Side-chain replacements in a minibinder against an RNase H type-1 domain-containing protein

The target was an RNase H type-1 domain-containing protein, or one domain of it: MAAYGRRSLRDRFDSAPTPHVAHPPRTHHRDFYVATDGSYHLHDHRAGMGVVIETRDGTRVARFALPTTATDNNVAEYQALHFGLDVLAARAPSTARIGVLTDHDSLATNVNSAALTHDGWGPGEIRVPLASQNHWRGIRARIAGFGELRAAVIDGTDNPAHPLANSPKEYAHVNREPDRCVRPETPPVSSTPGVPPPSRADRHASD

The starting design was a 78-residue minibinder: MDFLEIFEFVYDPDMLEILVDYRLNQLAIEGKVKDADEAKIKILEEVLKVDKIKNSPELRKAAKKMIEEAKEEIKRRR

Here is the predicted structure of the unmutated complex.
Amino acid sequence: MAAYGRRSLRDRFDSAPTPHVAHPPRTHHRDFYVATDGSYHLHDHRAGMGVVIETRDGTRVARFALPTTATDNNVAEYQALHFGLDVLAARAPSTARIGVLTDHDSLATNVNSAALTHDGWGPGEIRVPLASQNHWRGIRARIAGFGELRAAVIDGTDNPAHPLANSPKEYAHVNREPDRCVRPETPPVSSTPGVPPPSRADRHASD
Amino acid sequence: MDFLEIFEFVYDPDMLEILVDYRLNQLAIEGKVKDADEAKIKILEEVLKVDKIKNSPELRKAAKKMIEEAKEEIKRRR
């Protein structure tokens, strides 16, 4: 994590609250961490999304700074997470344990409510703004498609995806990063650092 | 904003594939996809009209290769 010089996404996740529906993790680590942010500028009617993905040990998987078609901030936030999880799903095994970092409280709450329902805990009714429902459907599919997924709420000033979402044109150079990880041919193994623990879900169950 | 605007931010074939696949998945979730390979070809035909893509030999070649791969997949399952 030399590019940031301070704290990994893992460190930020571990020190951040997980919304009330989440239980403390049975382990103290995840295999991948994804920070996302969506922004909508009312004056310009422009929206952006930012994504930062790291492995457990802080190695950069990807960064993105992109404009979006979102028509409000909620849509932008849901879209950013949907996109980030889609990118991660192409690069992580289905058994991976995922940590999501967002500064959008209700999104994090909804993610953890959905994740707890998938894990066999009693469902709460999850309400998502109508305009975000298609992105939410994509997010739910990814929650079901990983070994485990939990969201933590971080402050926007601590979210490395925030400047990427807020000014995607200014940060478009992150899209050129030549070291963007390719999909590994062999997923990490649980007996080795960075390998996810066995999952209760697999690909066909999530589809 | 037009969904094609996002492709002005593409710099390499890997990112091109990521964005095309994301758009395909987005359409599938909206119930607008009957055949994934046919939908991917349709997306890529529009992407090839984007100045950033059509004016880059590398990106244009990658987009055309993705189209040919999708066409071969359709042919294989007949």

All structures and effects on binding were computed rather than measured.

Each mutant was compared with its parent sequence, the best design up to that point. The first, Tyr11Arg, was predicted to bind worse. Tyr11, in the loop between the binder's first two helices, had rested against target Asn175 and Arg176. Arginine kept both contacts and reached target Ala172, while binder Tyr22 lost a hydrogen bond to target His82. Placing a positive charge beside target Arg176 may have been unfavorable.

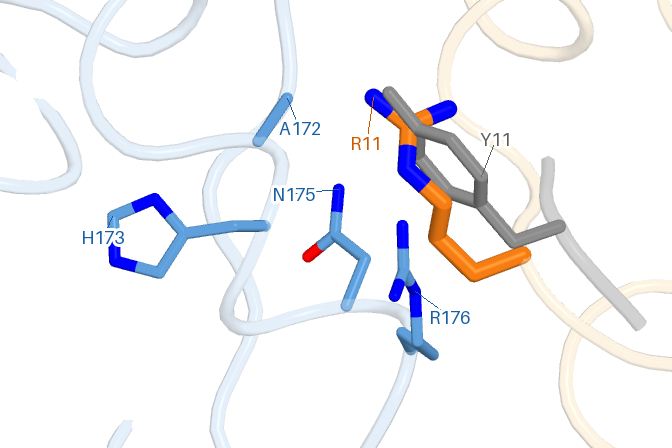
Tyr11Arg near target Ala172, Asn175 and Arg176, with the old side chain in gray, the new one in orange and target residues in blue. Each close-up shows one of several predicted models, with close polar atoms joined by dashes; the text counts only contacts that most of the models share.

Combining Asp2Ser, Phe3Leu, Tyr11Trp and Ile18Val greatly reduced predicted binding. Binder positions 2 and 3 only grazed target Thr69, before and after. Trp11 retained the tyrosine's contacts and added a hydrogen bond to the backbone of target Ala172. In the binder's second helix, Ile18 had spanned target Phe64 and Phe83, whereas the shorter valine reached only Phe83. Poorer hydrophobic packing was a plausible cause, but no replacement was tested separately.

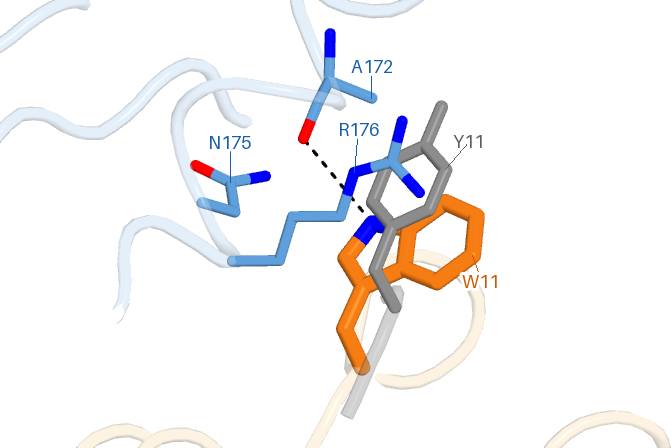
Tyr11Trp beside target Ala172, Asn175 and Arg176.

Glu30Arg left predicted binding essentially unchanged, and the parent sequence was kept. At the end of the binder's second helix, either side chain lay against target Asn134, suggesting that this neutral partner had little preference for charge. The hydrogen bond from binder Tyr22 to target His82 disappeared again, this time without evident cost.

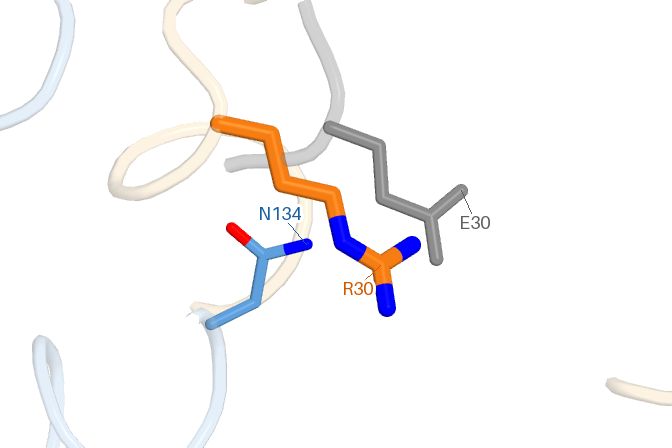
Glu30Arg next to target Asn134.

The mutant carrying Tyr11His, Met15Ile, Leu19Tyr and Ile29Leu was predicted to bind far worse. It could not be placed reliably on the target, so its contacts were unknown. In the parent sequence, Tyr11 had met target Asn175 and Arg176, Met15 and Leu19 had together covered target Phe64, Leu66 and Phe83, and Ile29 had touched target Asn134 and Arg137. Reshaping so much of the contact face may have spoiled the fit.

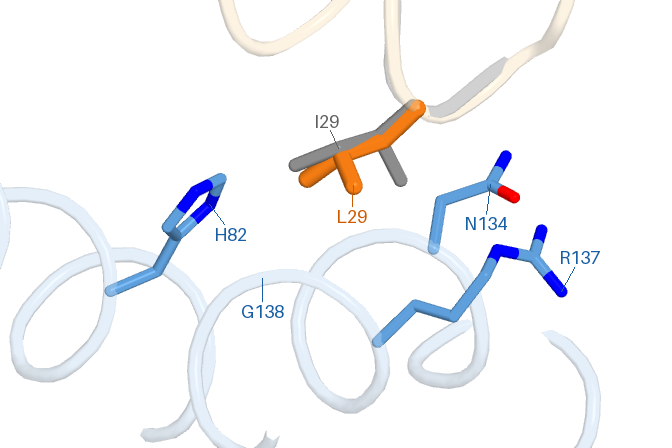
Ile29Leu laid onto the parent sequence's pose, near target His82, Asn134 and Arg137.

With Glu30His, predicted binding was sharply reduced. The histidine stayed against target Asn134 and even formed a hydrogen bond to it. Elsewhere, binder Met15 lost contact with target Leu66, and binder Tyr22 lost its bond to target His82. Since arginine had been tolerated here despite that same broken bond, the contacts did not clearly explain so large a drop.

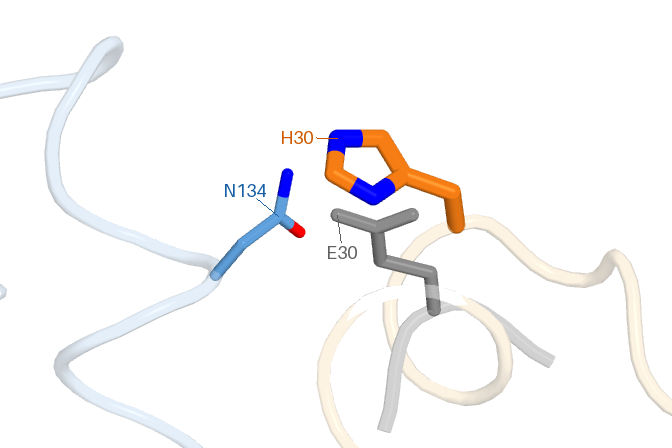
Glu30His next to target Asn134.

Together, Phe3Tyr, Tyr22Phe, Asn25Ser and Glu73Arg improved predicted binding, and this mutant became the parent sequence. In the binder's second helix, Phe22 gave up the tyrosine's hydrogen bonds to target His82 and His135, but its ring remained against His82, Phe83 and Asp86 and also met Gln79. Ser25 preserved the asparagine's hydrogen bond to target Asp86, and binder Gln26 gained contact with target His135. Binder position 3 still only brushed target Thr69, and position 73 had no lasting contact. The locations pointed to positions 22 and 25, perhaps through a closer fit of the helix, although no single replacement could be credited.

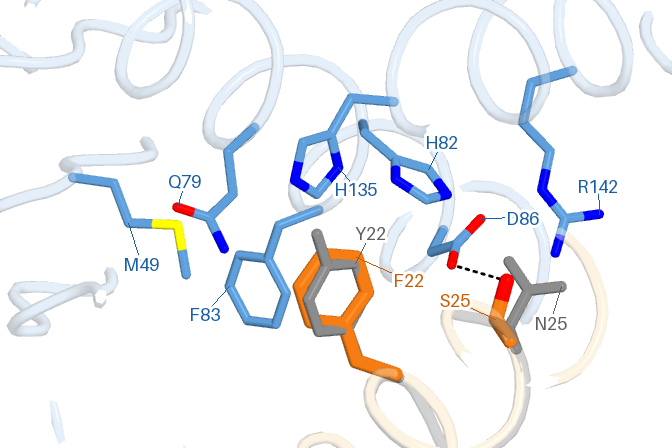
Tyr22Phe and Asn25Ser among target Gln79, His82, Phe83, Asp86 and His135.

A mutant with Tyr3Gln, Asp12Phe, Phe22Leu and Ser25Tyr was predicted to bind much worse than the new parent sequence. In the binder's loop, Phe12 touched target Arg176 but could not replace the aspartate's salt bridge to Arg180. Leu22 kept only target His82 and Phe83, and the bulky Tyr25 exchanged the bond to target Asp86 for contacts with His82, Arg137 and Gly138. The binder shifted, and its Asp14 also parted from target Arg180. The new contacts apparently did not make up for lost charge pairing and aromatic surface.

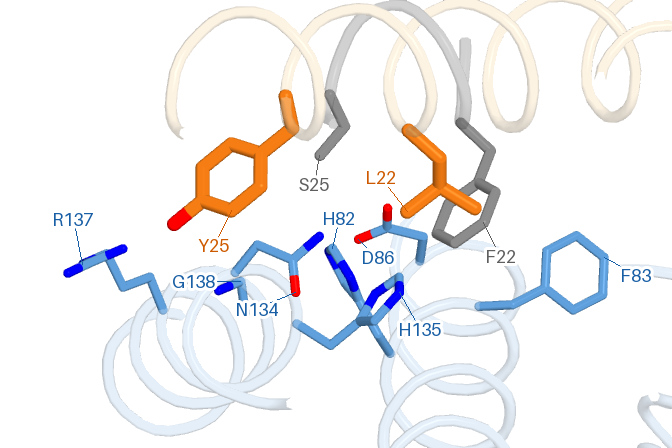
Phe22Leu and Ser25Tyr near target His82, Phe83, Asp86, Arg137 and Gly138.

Asp12Asn, Leu19Met, Phe22Tyr and Ser25Asn, made together, strongly reduced predicted binding. The last two restored starting residues, and Met19 touched target Phe83 as leucine had. The neutral Asn12 lost the salt bridge to target Arg180, while binder Asp14 lost its bridges to target Arg91 and Arg180. Weakening this acidic cluster probably contributed, though the reversions may also have undone the earlier gain.

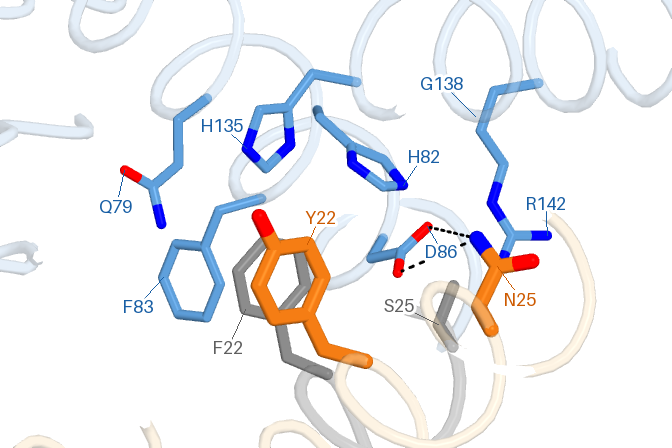
Phe22Tyr and Ser25Asn near target His82, Phe83 and Asp86.

For the combination of Val10Ala, Ser25Asn, Gly31Met and Ser56Asp, predicted binding was greatly reduced. Asn25 bonded to target Asp86 just as serine had, and the other positions, all in binder loops, made no persistent contact with the target. The interface thus offered no explanation. An effect on the binder's own shape was possible, since glycine permits turns that other residues adopt poorly.

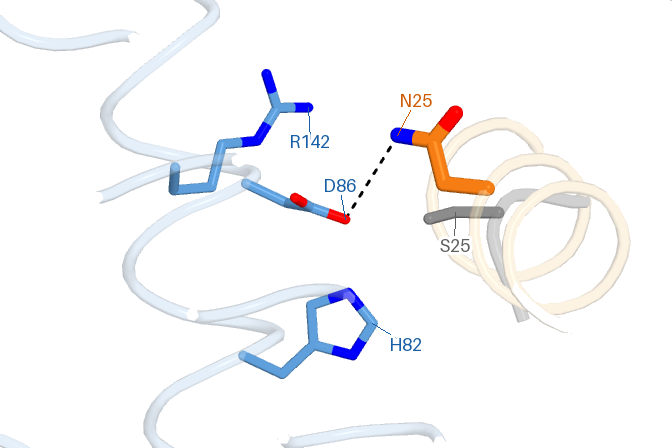
Ser25Asn with target His82, Asp86 and Arg142.

The single mutant Leu19Glu was predicted to bind far worse. Leu19, midway along the binder's second helix, had leaned on target Phe83, whereas glutamate found no stable partner. The binder moved, and its Ile6 and Phe9 both came away from target Leu66. A carboxylate is costly to strip of water, which probably made it a poor match for this hydrophobic patch.

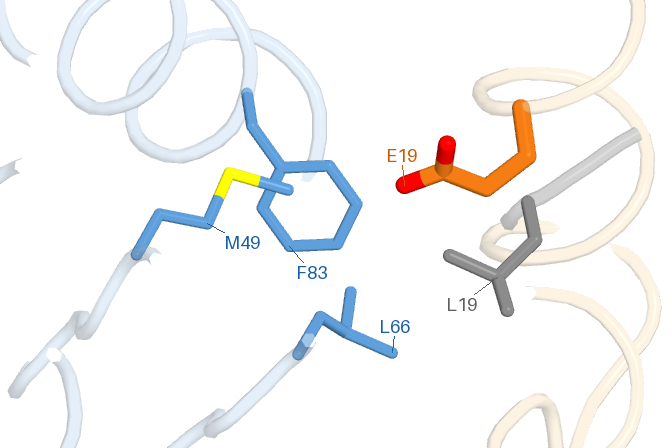
Leu19Glu near target Met49, Leu66 and Phe83.

Asp14Glu reduced predicted binding. Near the start of the binder's second helix, Asp14 had formed salt bridges with target Arg91, Arg180 and Arg183. Glutamate held on to target Arg91 and Arg183 and touched Cys181, but lost Arg180. Because the charge was the same, the extra methylene probably left the carboxylate less well placed among the arginines.

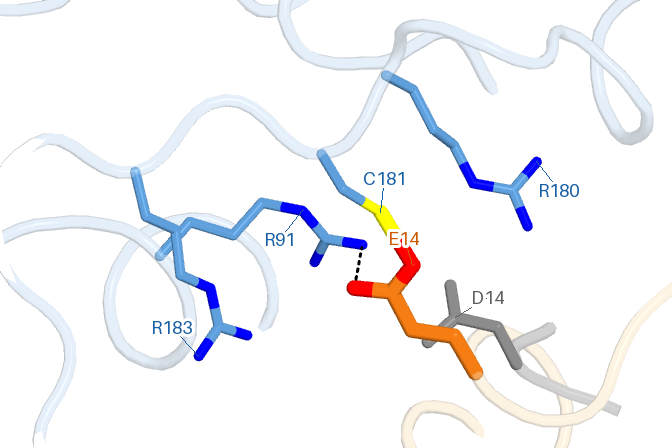
Asp14Glu among target Arg91, Arg180, Cys181 and Arg183.

Predicted binding was about the same after Glu5Asp, which was not carried forward. Glu5, in the binder's first helix, had paired with target Arg46, and the shorter aspartate made no lasting contact. That salt bridge appeared to contribute little, as is common for ion pairs that compete with water.

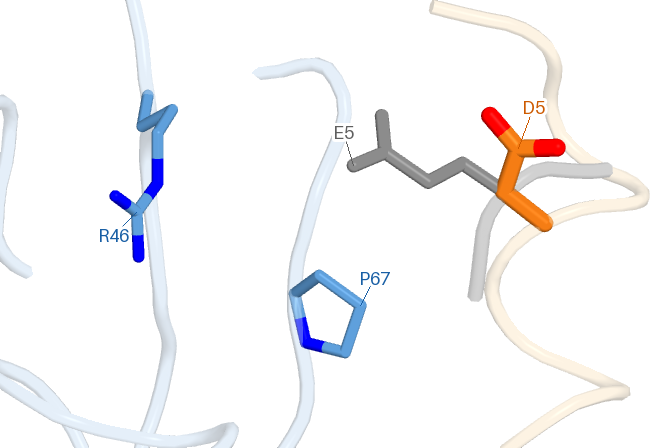
Glu5Asp near target Arg46 and Pro67.

Asp2Ala made no appreciable difference to predicted binding, so the parent sequence stayed. Both side chains merely skimmed target Thr69 from the beginning of the binder's first helix, where the negative charge seemed to do little for the interface.

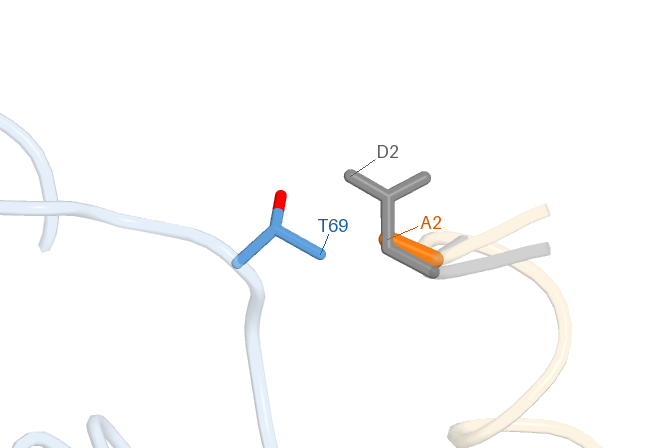
Asp2Ala beside target Thr69.

With Phe9Leu, the binder was predicted to bind much worse. From the end of its first helix, Phe9 had nestled among target Leu66, Pro67, Pro168, Lys169 and Ala172, with a backbone hydrogen bond to Asn175. Leucine retained only Pro67. Salt bridges also vanished between binder Glu5 and target Arg46, and between binder Asp14 and target Arg91 and Arg180. The broad ring appeared to be an anchor that a smaller hydrophobic side chain could not replace.

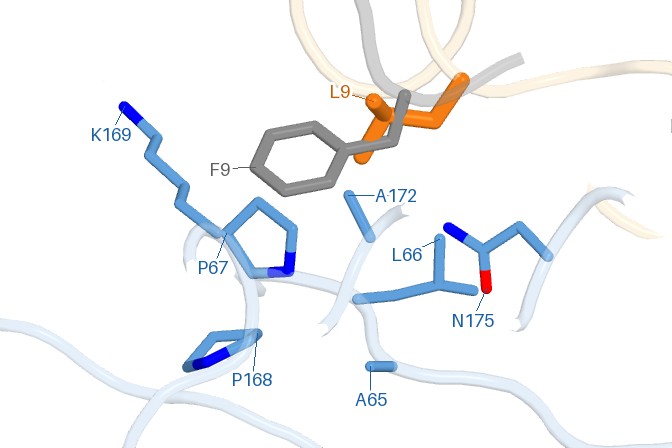
Phe9Leu among target Leu66, Pro67, Pro168, Lys169, Ala172 and Asn175.

Asp14Ile greatly reduced predicted binding. Isoleucine made only glancing contact with target Arg91, and all the aspartate's salt bridges were gone. Taken with the milder loss for glutamate, this suggested that the target's arginine cluster favored a negative charge first and a short side chain second.

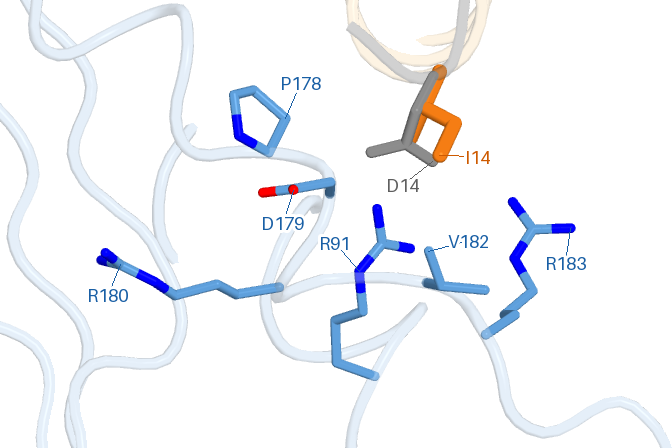
Asp14Ile near target Arg91, Arg180 and Arg183.

The Ile18Trp mutant was predicted to bind far worse. Binder Ile18 had fitted against target Phe64, Phe83 and Arg91. Tryptophan reached target Val87 and Cys181 but left Phe83, and binder Asp14, a helical turn away, lost its bridges to target Arg91 and Arg180. The large indole probably crowded the neighboring charged site.

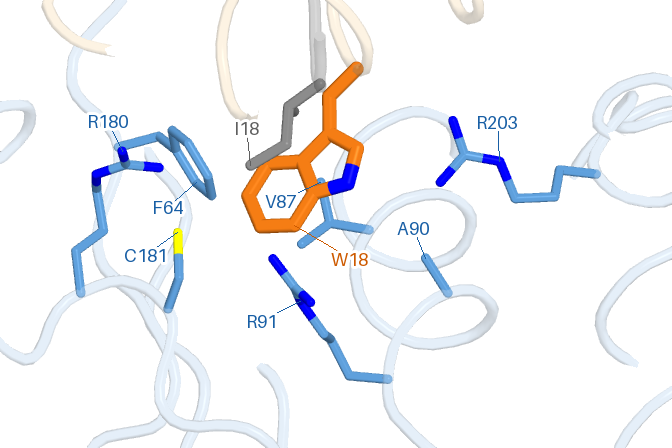
Ile18Trp among target Phe64, Val87, Arg91, Arg180 and Cys181.

Predicted binding was improved by Met15Thr, which was carried into the parent sequence. Met15, early in the binder's second helix, had stretched across target Phe64, Leu66 and Asn175, whereas threonine sat against Phe64 and Phe83. The binder shifted, bringing its Ile18 onto target Asp86 and Val87 and its Glu5 into a salt bridge with target Lys169. In exchange, binder Phe9 lost target Leu66 and Pro168, and binder Asp14 lost target Arg91. The compact side chain may have let the helix settle more favorably on the target's aromatic patch.

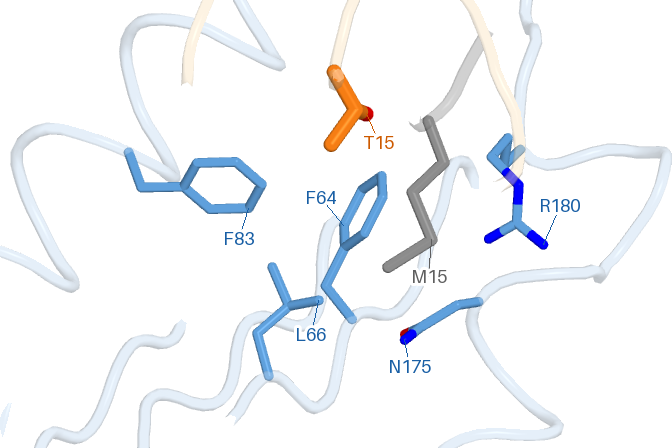
Met15Thr near target Phe64, Leu66, Phe83 and Asn175.

Introducing Tyr11Val, Phe22Asn, Ser25Arg and Ala36Gln reduced predicted binding. Val11 kept the contacts with target Asn175 and Arg176, and Gln36, in the binder's third helix, scarcely reached target Asp207. Phe22 had lain against target Gln79, His82, Phe83 and His135, but asparagine made only faint contacts there. Arg25 gained a hydrogen bond to target His82, while the binder moved and its Thr15 left target Phe64. Losing the ring at position 22 was a likely cause, though it was not isolated.

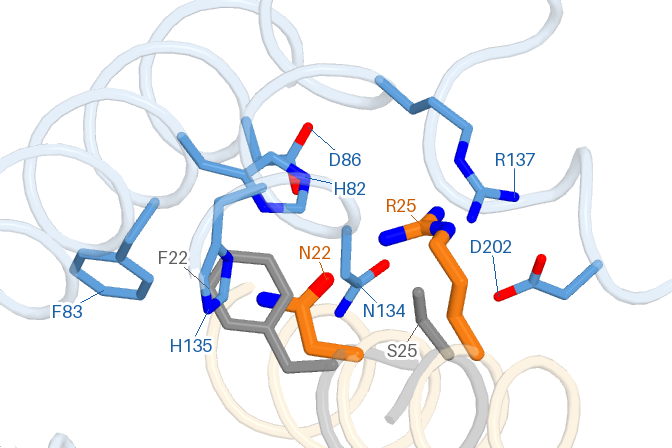
Phe22Asn and Ser25Arg near target His82, Phe83, Asp86, Asn134 and His135.

The best design overall carried Phe3Tyr, Met15Thr, Tyr22Phe, Asn25Ser and Glu73Arg. It was predicted to bind better than the starting design, and its interface was modelled with confidence.

Its sequence was: MDYLEIFEFVYDPDTLEILVDFRLSQLAIEGKVKDADEAKIKILEEVLKVDKIKNSPELRKAAKKMIEEAKERIKRRR

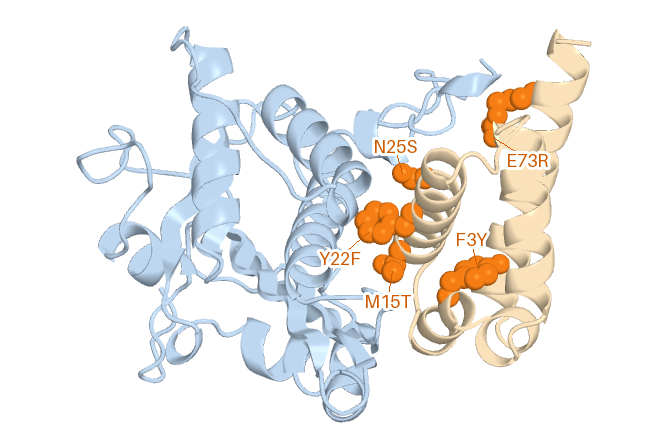
The whole final complex, with the target in pale blue, the binder in pale orange and the side chains that differ from the start as orange spheres.

Overall, the predictions favored a helix presenting compact, uncharged side chains to target Phe64, Phe83 and Val87, supplied here by binder Thr15, Ile18 and Leu19. Aromatic rings flanked this center. Binder Phe9 lay against target Pro67, Lys169 and Ala172, and binder Phe22 against target Gln79, His82, Phe83 and His135. The case for Phe9 rested on a single replacement, whereas Phe22 and the small Ser25 were supported only by combined mutants. Beside target Asn175 and Arg176, binder position 11 did better as tyrosine than as arginine.

The predictions also favored acidic residues facing the target's cluster of Arg91, Arg180 and Arg183. Aspartate was preferred at binder position 14 and, less certainly, at position 12, although the pairings moved with the pose and it was Asp12 that bridged to target Arg91 in the final complex. Binder positions 2 and 5 tolerated the single replacements tried, and position 30 accepted arginine but not histidine. The clearest things to avoid in the binder, by these predictions, were a negative charge at position 19, a bulky ring at 18, loss of the ring at 9 and loss of the acid at 14.